# Side-chain preferences of an antibody Fv against a Dictyostelium PI3K domain

The target is the PI3K-ABD domain of phosphatidylinositol 3-kinase 1 from Dictyostelium discoideum. The site combines a strand surface of hydrophobic residues and lysines with the end of a helix and the loop that follows it.

Target sequence: IKTSFNILFLMPNQSKKILQVKGSDTIENLKERIISDYLFNNNSNNNNNNCKYGADSYLILDFNDNPMERSLVLNKSDYILDKRAQGLIPKLKVIEKS

Starting Fv: VH: QVQLQESGPGLVKPSETLSLTCTVSGFSVSDNTLHWVRQAPGKGLEWLGVIDIKGKVTYNTPFTSRLTISVDTSKNQFSLKLSSVTAADTAVYYCARNDYSYLDHWGQGTLVTVSS VL: EIVLTQSPDFQSVTPKEKVTITCRASQSGELIVHWYQQKPDQSPKLLIKHDNQLVSGIPSRFSGSGSGTDFTLTINSLEAEDAATYYCQQYTESPLTFGQGTKLEIK

Predicted starting complex, target first:
């Protein structure tokens, strides 16, 4: 049974990124993937000041600004499941830790 | 190859229930989120609702009291019932598959006319 | 509910012209817009997904752009078979909504 779906991420630089994910993924899995791409793209564009090192420098929030726990499995997230049940793309934010 | 086909009566009397079936092939109704969309003659597209892979249904607000969307996994079919119809419900009715957050495959549509 | 307002409602166009169709959302947010083409007596066909991603098999003269509340479908060098009605759709807030449509006809 296919459990793949898309998530829309709002990145720290206000860009939108869409990532195909599985219901079995954890927030940490998504963080590692989306942050790696973010760091690569910003470093490739010779921008020295727009990213911090490593996924641990970032938090994932829902669009109610609630932090998403790193170990949370997407199929266990009430927020993700609610958005999917409505036929929507779930939206998350990526922010830098203070 | 993914296909969706709507079927049902083309004519329904006012106050009765409109009932449509979407038969799918090339995928399972239990593996996909499925939508109903309609289009009145000469008008735009109107989203009616969706059923997810766990059978949870979300309806567009104006239809919550009249619309039932359901699935029959044994027949690989997806259904719509709209009660208490009026002439305003005359439309082409489409079923569509949501894959990766967009409606990538649509049925051919079936016209339902509500008339006495 | 997010209302999508397209402009223009209708345009009569000459082949080879560049055509721009806009879609404006009633609320700001992190919206995603998809674009559909519908020819007479046919079901809608997905053209552009996720604001600007061209669907496989769709001619490269079609492109999408935009962010925030303003989104654009561009047909660069219109062809006769592009006469159709075009709809934008948002997929990030319930209920899912479509723009009212933009009908293109050939002069």

Every structure and binding effect described here is a computational prediction, not a measurement. Numbering is sequential along each chain and follows no antibody scheme. Each step is compared with the parent, the best design so far, and mutations are carried forward only where stated.

## The strand face and the helix end

Step 1 combines heavy-chain Ile53Tyr with light-chain Glu30Val. The isoleucine has no stable target contact, while the glutamate lies against target Leu10 and Phe63. The pair is predicted to be strongly advantageous and becomes the parent. Heavy-chain Tyr53 remains unengaged, but light-chain Val30 contacts target Leu8, Leu10, Lys16, Phe63 and Lys91, and its backbone hydrogen-bonds to Lys91. Valine probably suits this largely hydrophobic patch better than a carboxylate does, although neither mutation is tested alone.

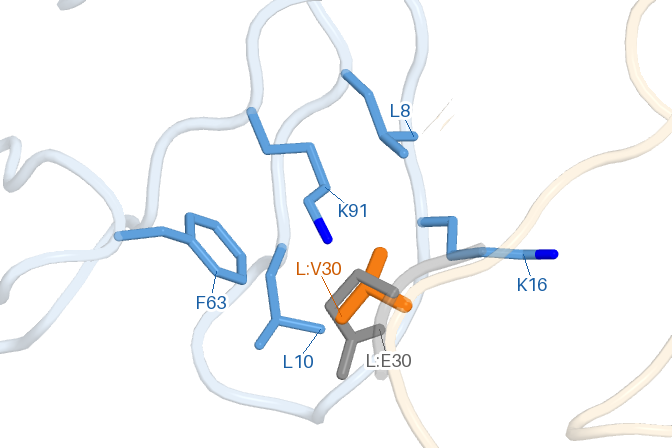
Light-chain Glu30Val, with the old side chain gray, the new one orange, and target Leu8, Leu10, Lys16, Phe63 and Lys91 blue. These views use one predicted model apiece and draw its polar contacts as dashes; the discussion ignores those that don't recur across predictions.

Heavy-chain Thr58Gly, in step 2, removes a side chain that only grazes target Gln86. The loss is predicted to be tolerated. Glycine makes no lasting contact, and the threonine apparently contributes little in this parent.

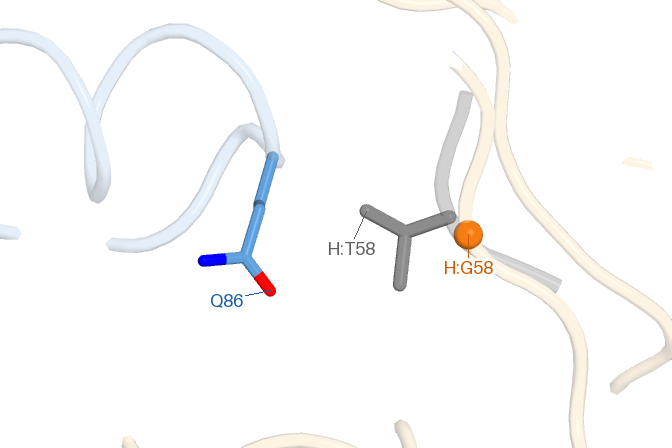
Heavy-chain Thr58Gly beside target Gln86.

In step 3, light-chain Glu93Ser replaces the salt-bridge partner of target Lys91. This is predicted to be damaging. Serine merely brushes target Leu88, and the missing charge pair is the likely cost.

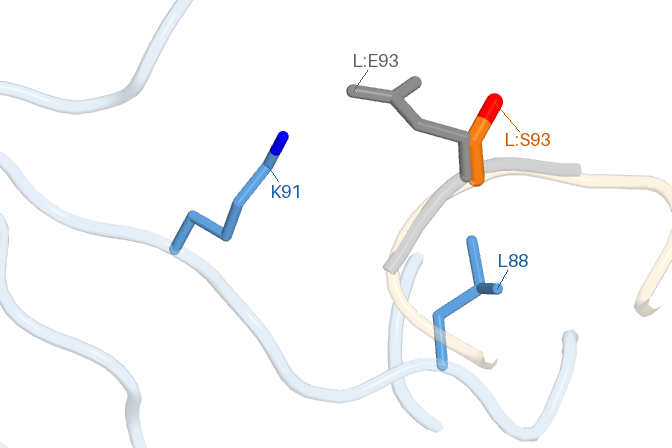
Light-chain Glu93Ser with target Leu88 and Lys91.

## The heavy-chain loops, the N-terminus and the helix

Step 4, heavy-chain Asp31Glu, lengthens an acidic residue resting on target Lys2. The predicted effect is neutral. Glutamate keeps both the contact and the charge, which may explain the similarity.

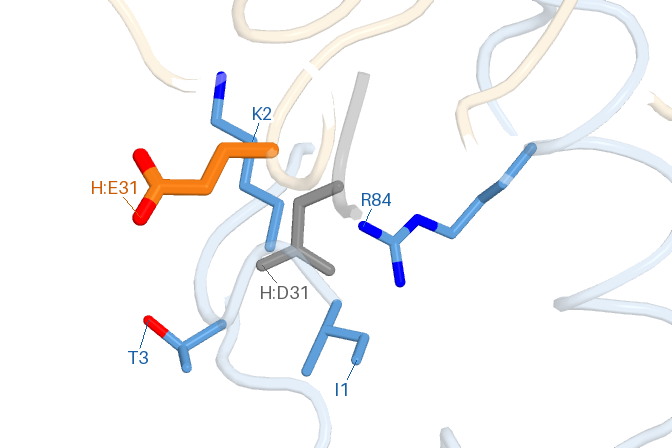
Heavy-chain Asp31Glu with target Ile1, Lys2, Thr3 and Arg84.

Heavy-chain Val57Thr follows in step 5, at a position with no consistent target contact. It is predicted to be tolerated. Threonine also stays off the target, so its hydroxyl presumably matters little.

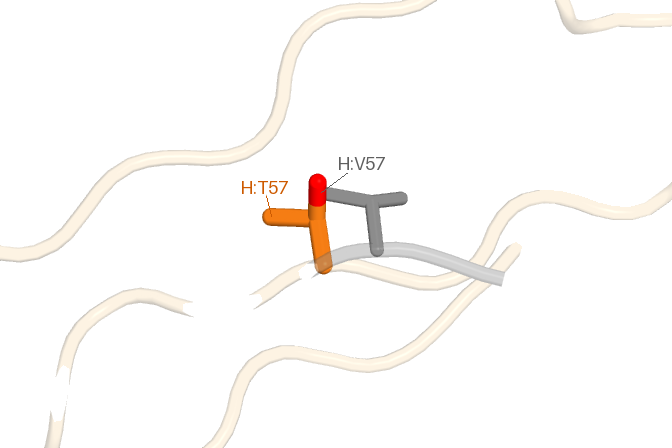
Heavy-chain Val57Thr, with no target residue near enough to draw.

Step 6 introduces heavy-chain Asp99Thr in CDR-H3, where aspartate forms a salt bridge with target Lys2. Predicted binding is essentially unchanged. Threonine only skims target Ser4 and Phe5, suggesting that this bridge is dispensable.

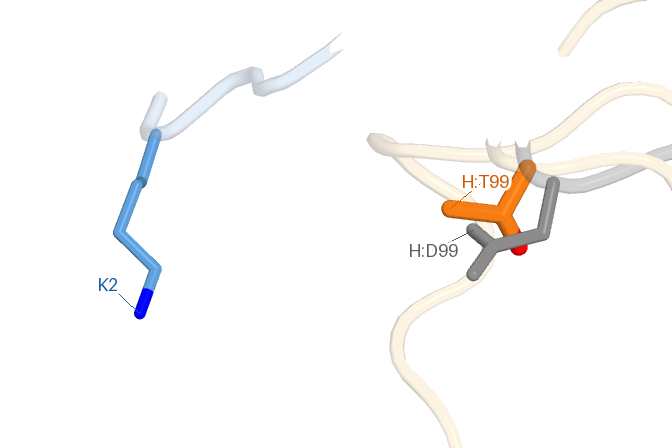
Heavy-chain Asp99Thr beside target Lys2.

Step 7 changes the same partner of target Lys2 through heavy-chain Asp99Glu. This too is predicted to be tolerated. Glutamate retains the charge but loses the bridge and lightly touches target Ser4, supporting the same inference.

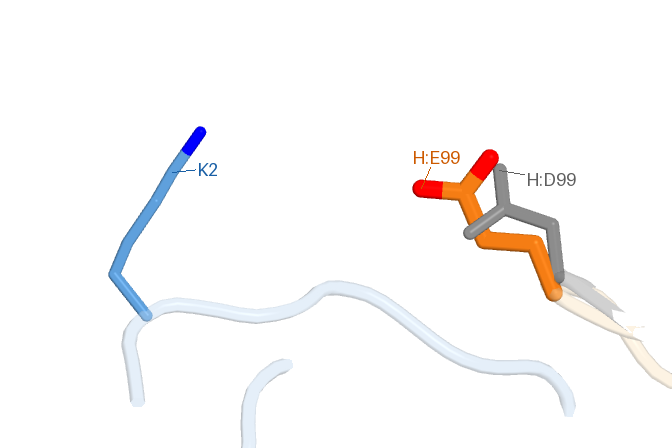
Heavy-chain Asp99Glu beside target Lys2.

In step 8, heavy-chain Tyr100Ile replaces a residue that rests on target Ser4 and Phe5 and hydrogen-bonds through its backbone to Asn6. The exchange is predicted to be neutral. Isoleucine contacts target Lys2, Phe5 and Asn6 and preserves the backbone bond, so the aromatic ring seems unnecessary.

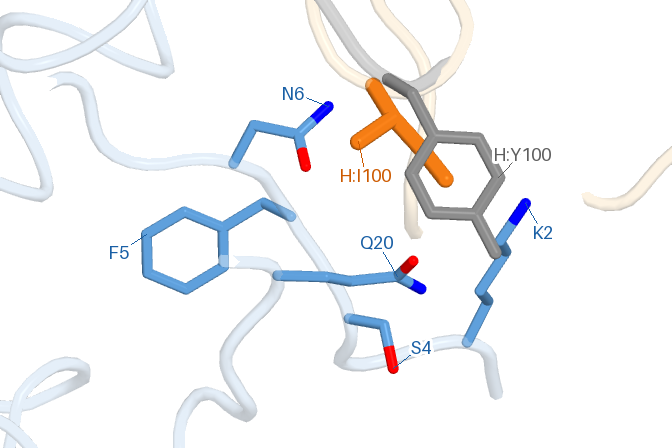
Heavy-chain Tyr100Ile with target Lys2, Ser4, Phe5, Asn6 and Gln20.

Heavy-chain Val50Thr, in step 9, alters a side chain seated against target Gln86. A damaging effect is predicted. Threonine still meets Gln86, but other contacts with target Ala85, Leu88 and Ile89 lapse. As the two side chains are similar in shape, the cost may come from placing a hydroxyl where a methyl group fits better.

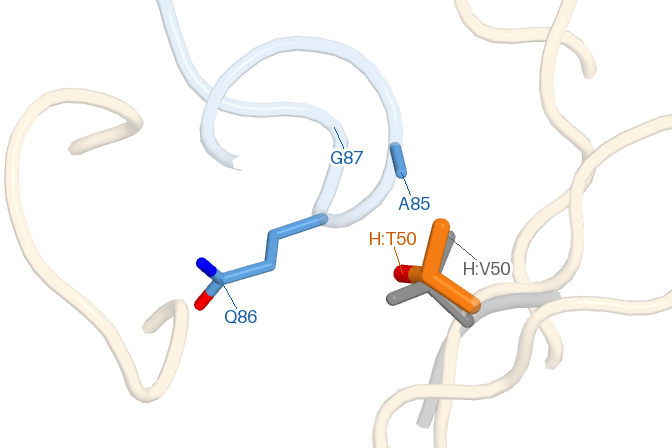
Heavy-chain Val50Thr with target Ala85, Gln86 and Gly87.

Step 10 makes heavy-chain Thr33Asp, where threonine touches target Ala85. The mutation is predicted to be tolerated. Aspartate has only a marginal contact with target Arg84, and light-chain Val30 loses part of its packing. These contacts do not explain the neutral outcome.

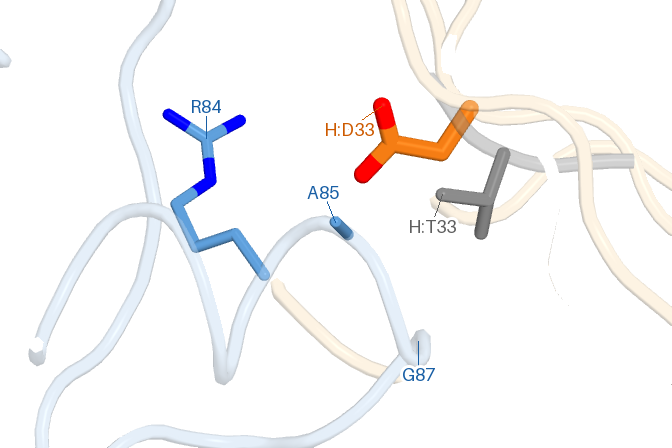
Heavy-chain Thr33Asp with target Arg84, Ala85 and Gly87.

## The loop after the helix and its surroundings

Step 11 pairs heavy-chain Ser30Val with heavy-chain Ser101Trp. The first serine has no regular target partner, and the second lies against target Ile89. Together they are predicted to be damaging. The valine stays unengaged, while the tryptophan spreads over target Phe5, Asn6, Leu88 and Ile89, and the backbone bond from heavy-chain Tyr100 to target Asn6 disappears. The large ring may displace CDR-H3, but the two mutations cannot be separated.

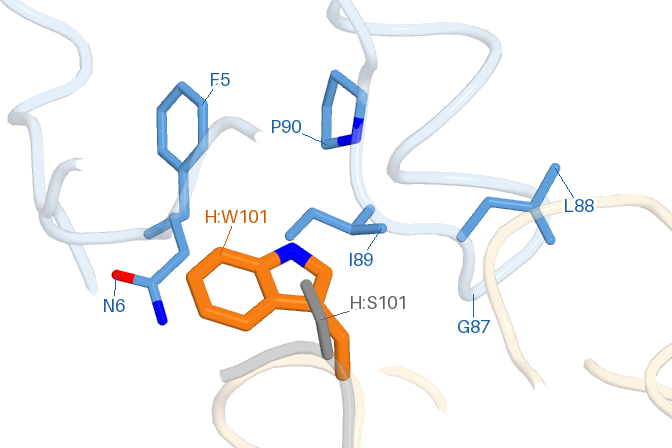
Heavy-chain Ser101Trp with target Phe5, Asn6, Gly87, Leu88, Ile89 and Pro90.

In step 12, heavy-chain Ser30Trp changes the same unengaged serine, and light-chain Ser94Thr changes one that touches target Leu88. This combination is also predicted to be damaging. Tryptophan reaches target Ile1, and threonine keeps Leu88 while hydrogen-bonding to target Gln86. However, light-chain Val30 loses target Leu8, Leu10 and Lys16, which may outweigh those gains. Either mutation could be responsible.

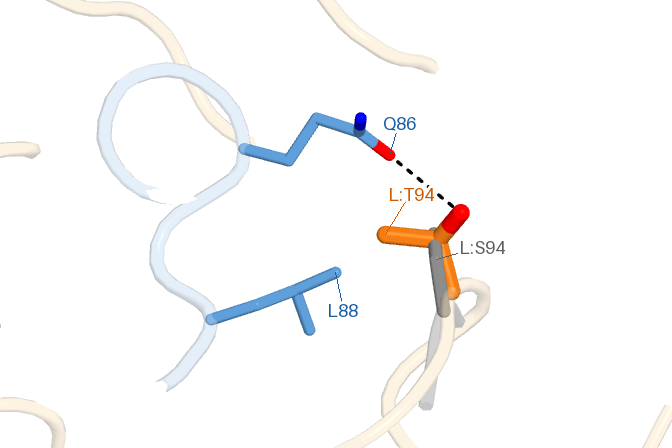
Light-chain Ser94Thr with target Gln86 and Leu88.

Light-chain Ile32Asp, in step 13, puts a charge where isoleucine meets target Lys16 and Ile18. It is predicted to be tolerated. Aspartate makes only glancing contacts with target Leu8, Lys16, Ile18 and Ile89. Elsewhere, backbone bonds to target Asn6 and Ile89 vanish while others form with Ile1 and Lys2, possibly in compensation.

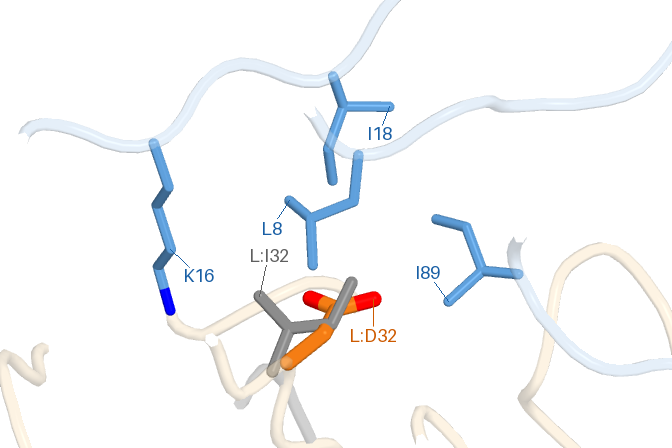
Light-chain Ile32Asp with target Leu8, Lys16, Ile18 and Ile89.

Step 14, heavy-chain Thr33Val, returns to the threonine against target Ala85. No appreciable change is predicted. Valine maintains that contact, and the results for valine and aspartate together suggest a permissive position.

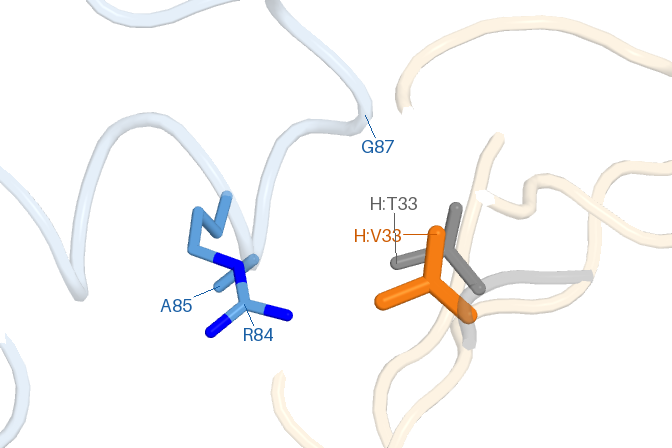
Heavy-chain Thr33Val with target Arg84, Ala85 and Gly87.

Step 15 joins heavy-chain Ser28Tyr and Lys56Arg. The serine lacks a stable contact, while the lysine touches target Ala85 and forms a salt bridge with Asp82. The pair is predicted to be tolerated. Tyrosine finds no partner, and arginine keeps both interactions while adding a hydrogen bond to the backbone of target Leu81. The conserved charge may explain why so little changes.

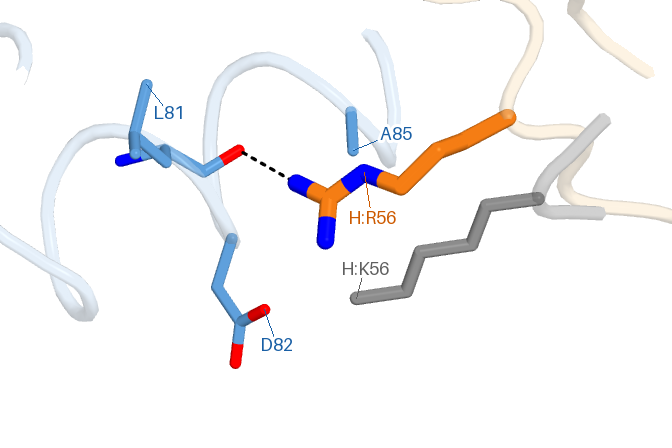
Heavy-chain Lys56Arg with target Leu81, Asp82 and Ala85.

In step 16, light-chain Ser94Arg replaces the serine next to target Leu88. The mutation is predicted to be damaging. Arginine retains that contact and hydrogen-bonds to target Gln86, but heavy-chain Val50 loses Gln86, and heavy-chain Tyr100 loses its bond to target Asn6. Extra bulk here may shift the Fv on the target, which would also fit the threonine in step 12.

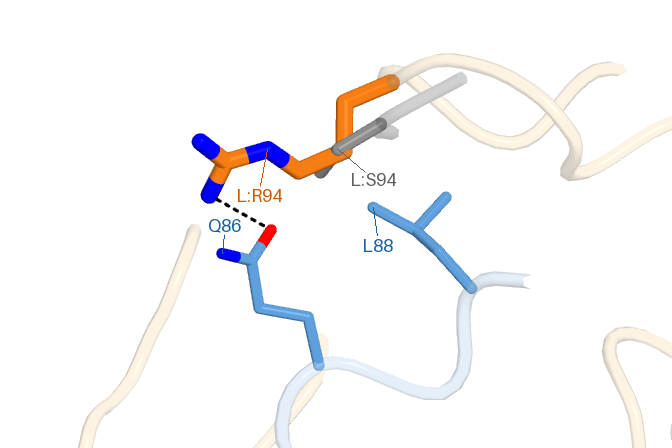
Light-chain Ser94Arg with target Gln86 and Leu88.

Light-chain Tyr91Val, in step 17, shrinks a residue that leans on target Ile89 and shares a backbone-to-backbone hydrogen bond with it. The change is predicted to be advantageous and enters the parent. Valine keeps the bond without the packing, and heavy-chain Tyr100 gains packing against target Asn6. A smaller side chain may let the neighboring loops settle, though the contacts offer only a partial explanation.

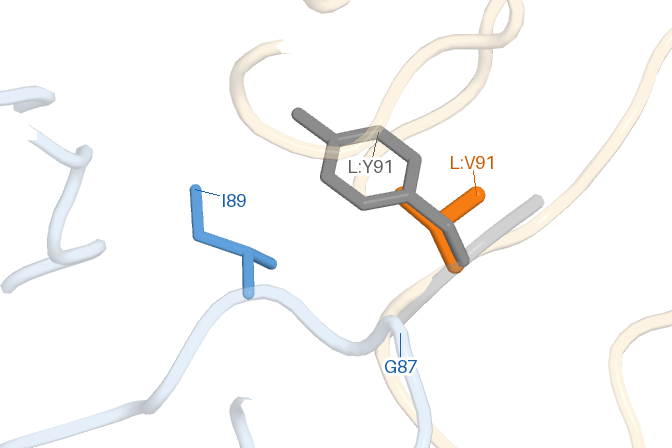
Light-chain Tyr91Val with target Gly87 and Ile89.

## The heavy-chain edge of the site

Step 18 introduces heavy-chain Asn98Asp, where asparagine hydrogen-bonds to the backbone of target Gly87. It is predicted to be slightly advantageous and is carried forward. Aspartate only grazes target Lys2 and Gly87, but heavy-chain Asp52 regains target Ala85, and heavy-chain Tyr53 now lies against target Arg84 and hydrogen-bonds to it. The small gain may reflect these helix contacts or attraction to the nearby lysine.

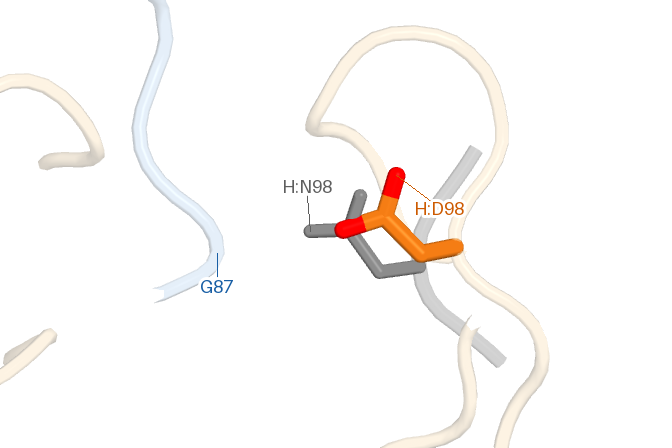
Heavy-chain Asn98Asp beside target Gly87.

In step 19, heavy-chain Asp31Ile replaces an aspartate that touches target Ile1 in this parent. The prediction is neutral. Isoleucine makes the same contact, so, taken with the glutamate variant, neither charge nor exact shape appears important here.

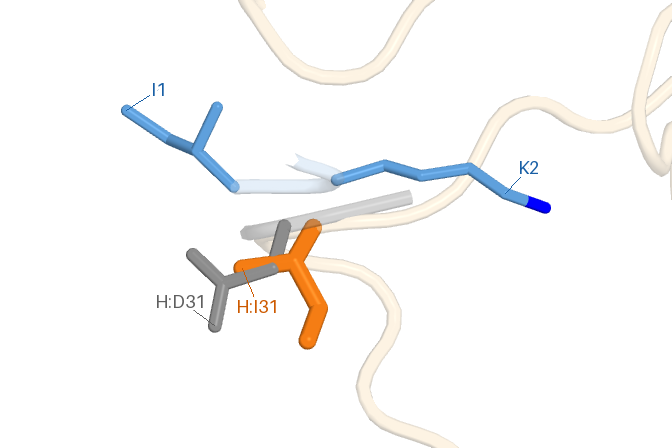
Heavy-chain Asp31Ile with target Ile1 and Lys2.

## The interface as a whole

The best design is the product of step 18. It carries heavy-chain Ile53Tyr and Asn98Asp with light-chain Glu30Val and Tyr91Val. This set is predicted to be strongly advantageous relative to the start, and the interface is modelled with confidence.

Final Fv: VH: QVQLQESGPGLVKPSETLSLTCTVSGFSVSDNTLHWVRQAPGKGLEWLGVIDYKGKVTYNTPFTSRLTISVDTSKNQFSLKLSSVTAADTAVYYCARDDYSYLDHWGQGTLVTVSS VL: EIVLTQSPDFQSVTPKEKVTITCRASQSGVLIVHWYQQKPDQSPKLLIKHDNQLVSGIPSRFSGSGSGTDFTLTINSLEAEDAATYYCQQVTESPLTFGQGTKLEIK

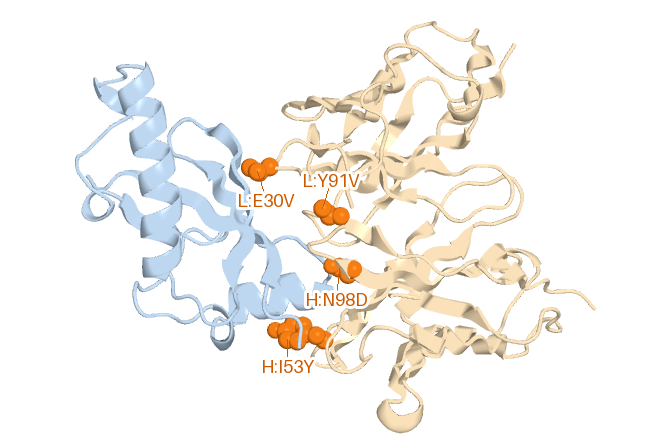
The final complex, with the target pale blue, the binder pale orange and side chains that differ from the start as orange spheres.

On the strand face, the predictions favor a compact hydrophobic residue at light-chain position 30, against target Leu8, Leu10 and Phe63. That gain comes jointly with heavy-chain Tyr53, which meets target Arg84 in the final model. They also favor an acid at light-chain position 93 to pair with target Lys91, whereas the salt bridge to target Lys2 appears optional.

Around target Gln86 to Ile89, the predicted preference is for modest side chains: valine at light-chain position 91 with its backbone bond to Ile89, serine at light-chain position 94 and nonpolar valine at heavy-chain position 50. Aspartate has a slight edge at heavy-chain position 98, while heavy-chain positions 31, 33, 57, 58, 99 and 100 accept the substitutions tried.

The predictions argue against removing the acid at light-chain position 93, adding polarity at heavy-chain position 50 or enlarging light-chain Ser94. Bulk at heavy-chain positions 30 and 101 is also suspect, though it is tested only in pairs. Overall, they favor side chains that fit the existing interface over larger ones that add local contacts but disturb others.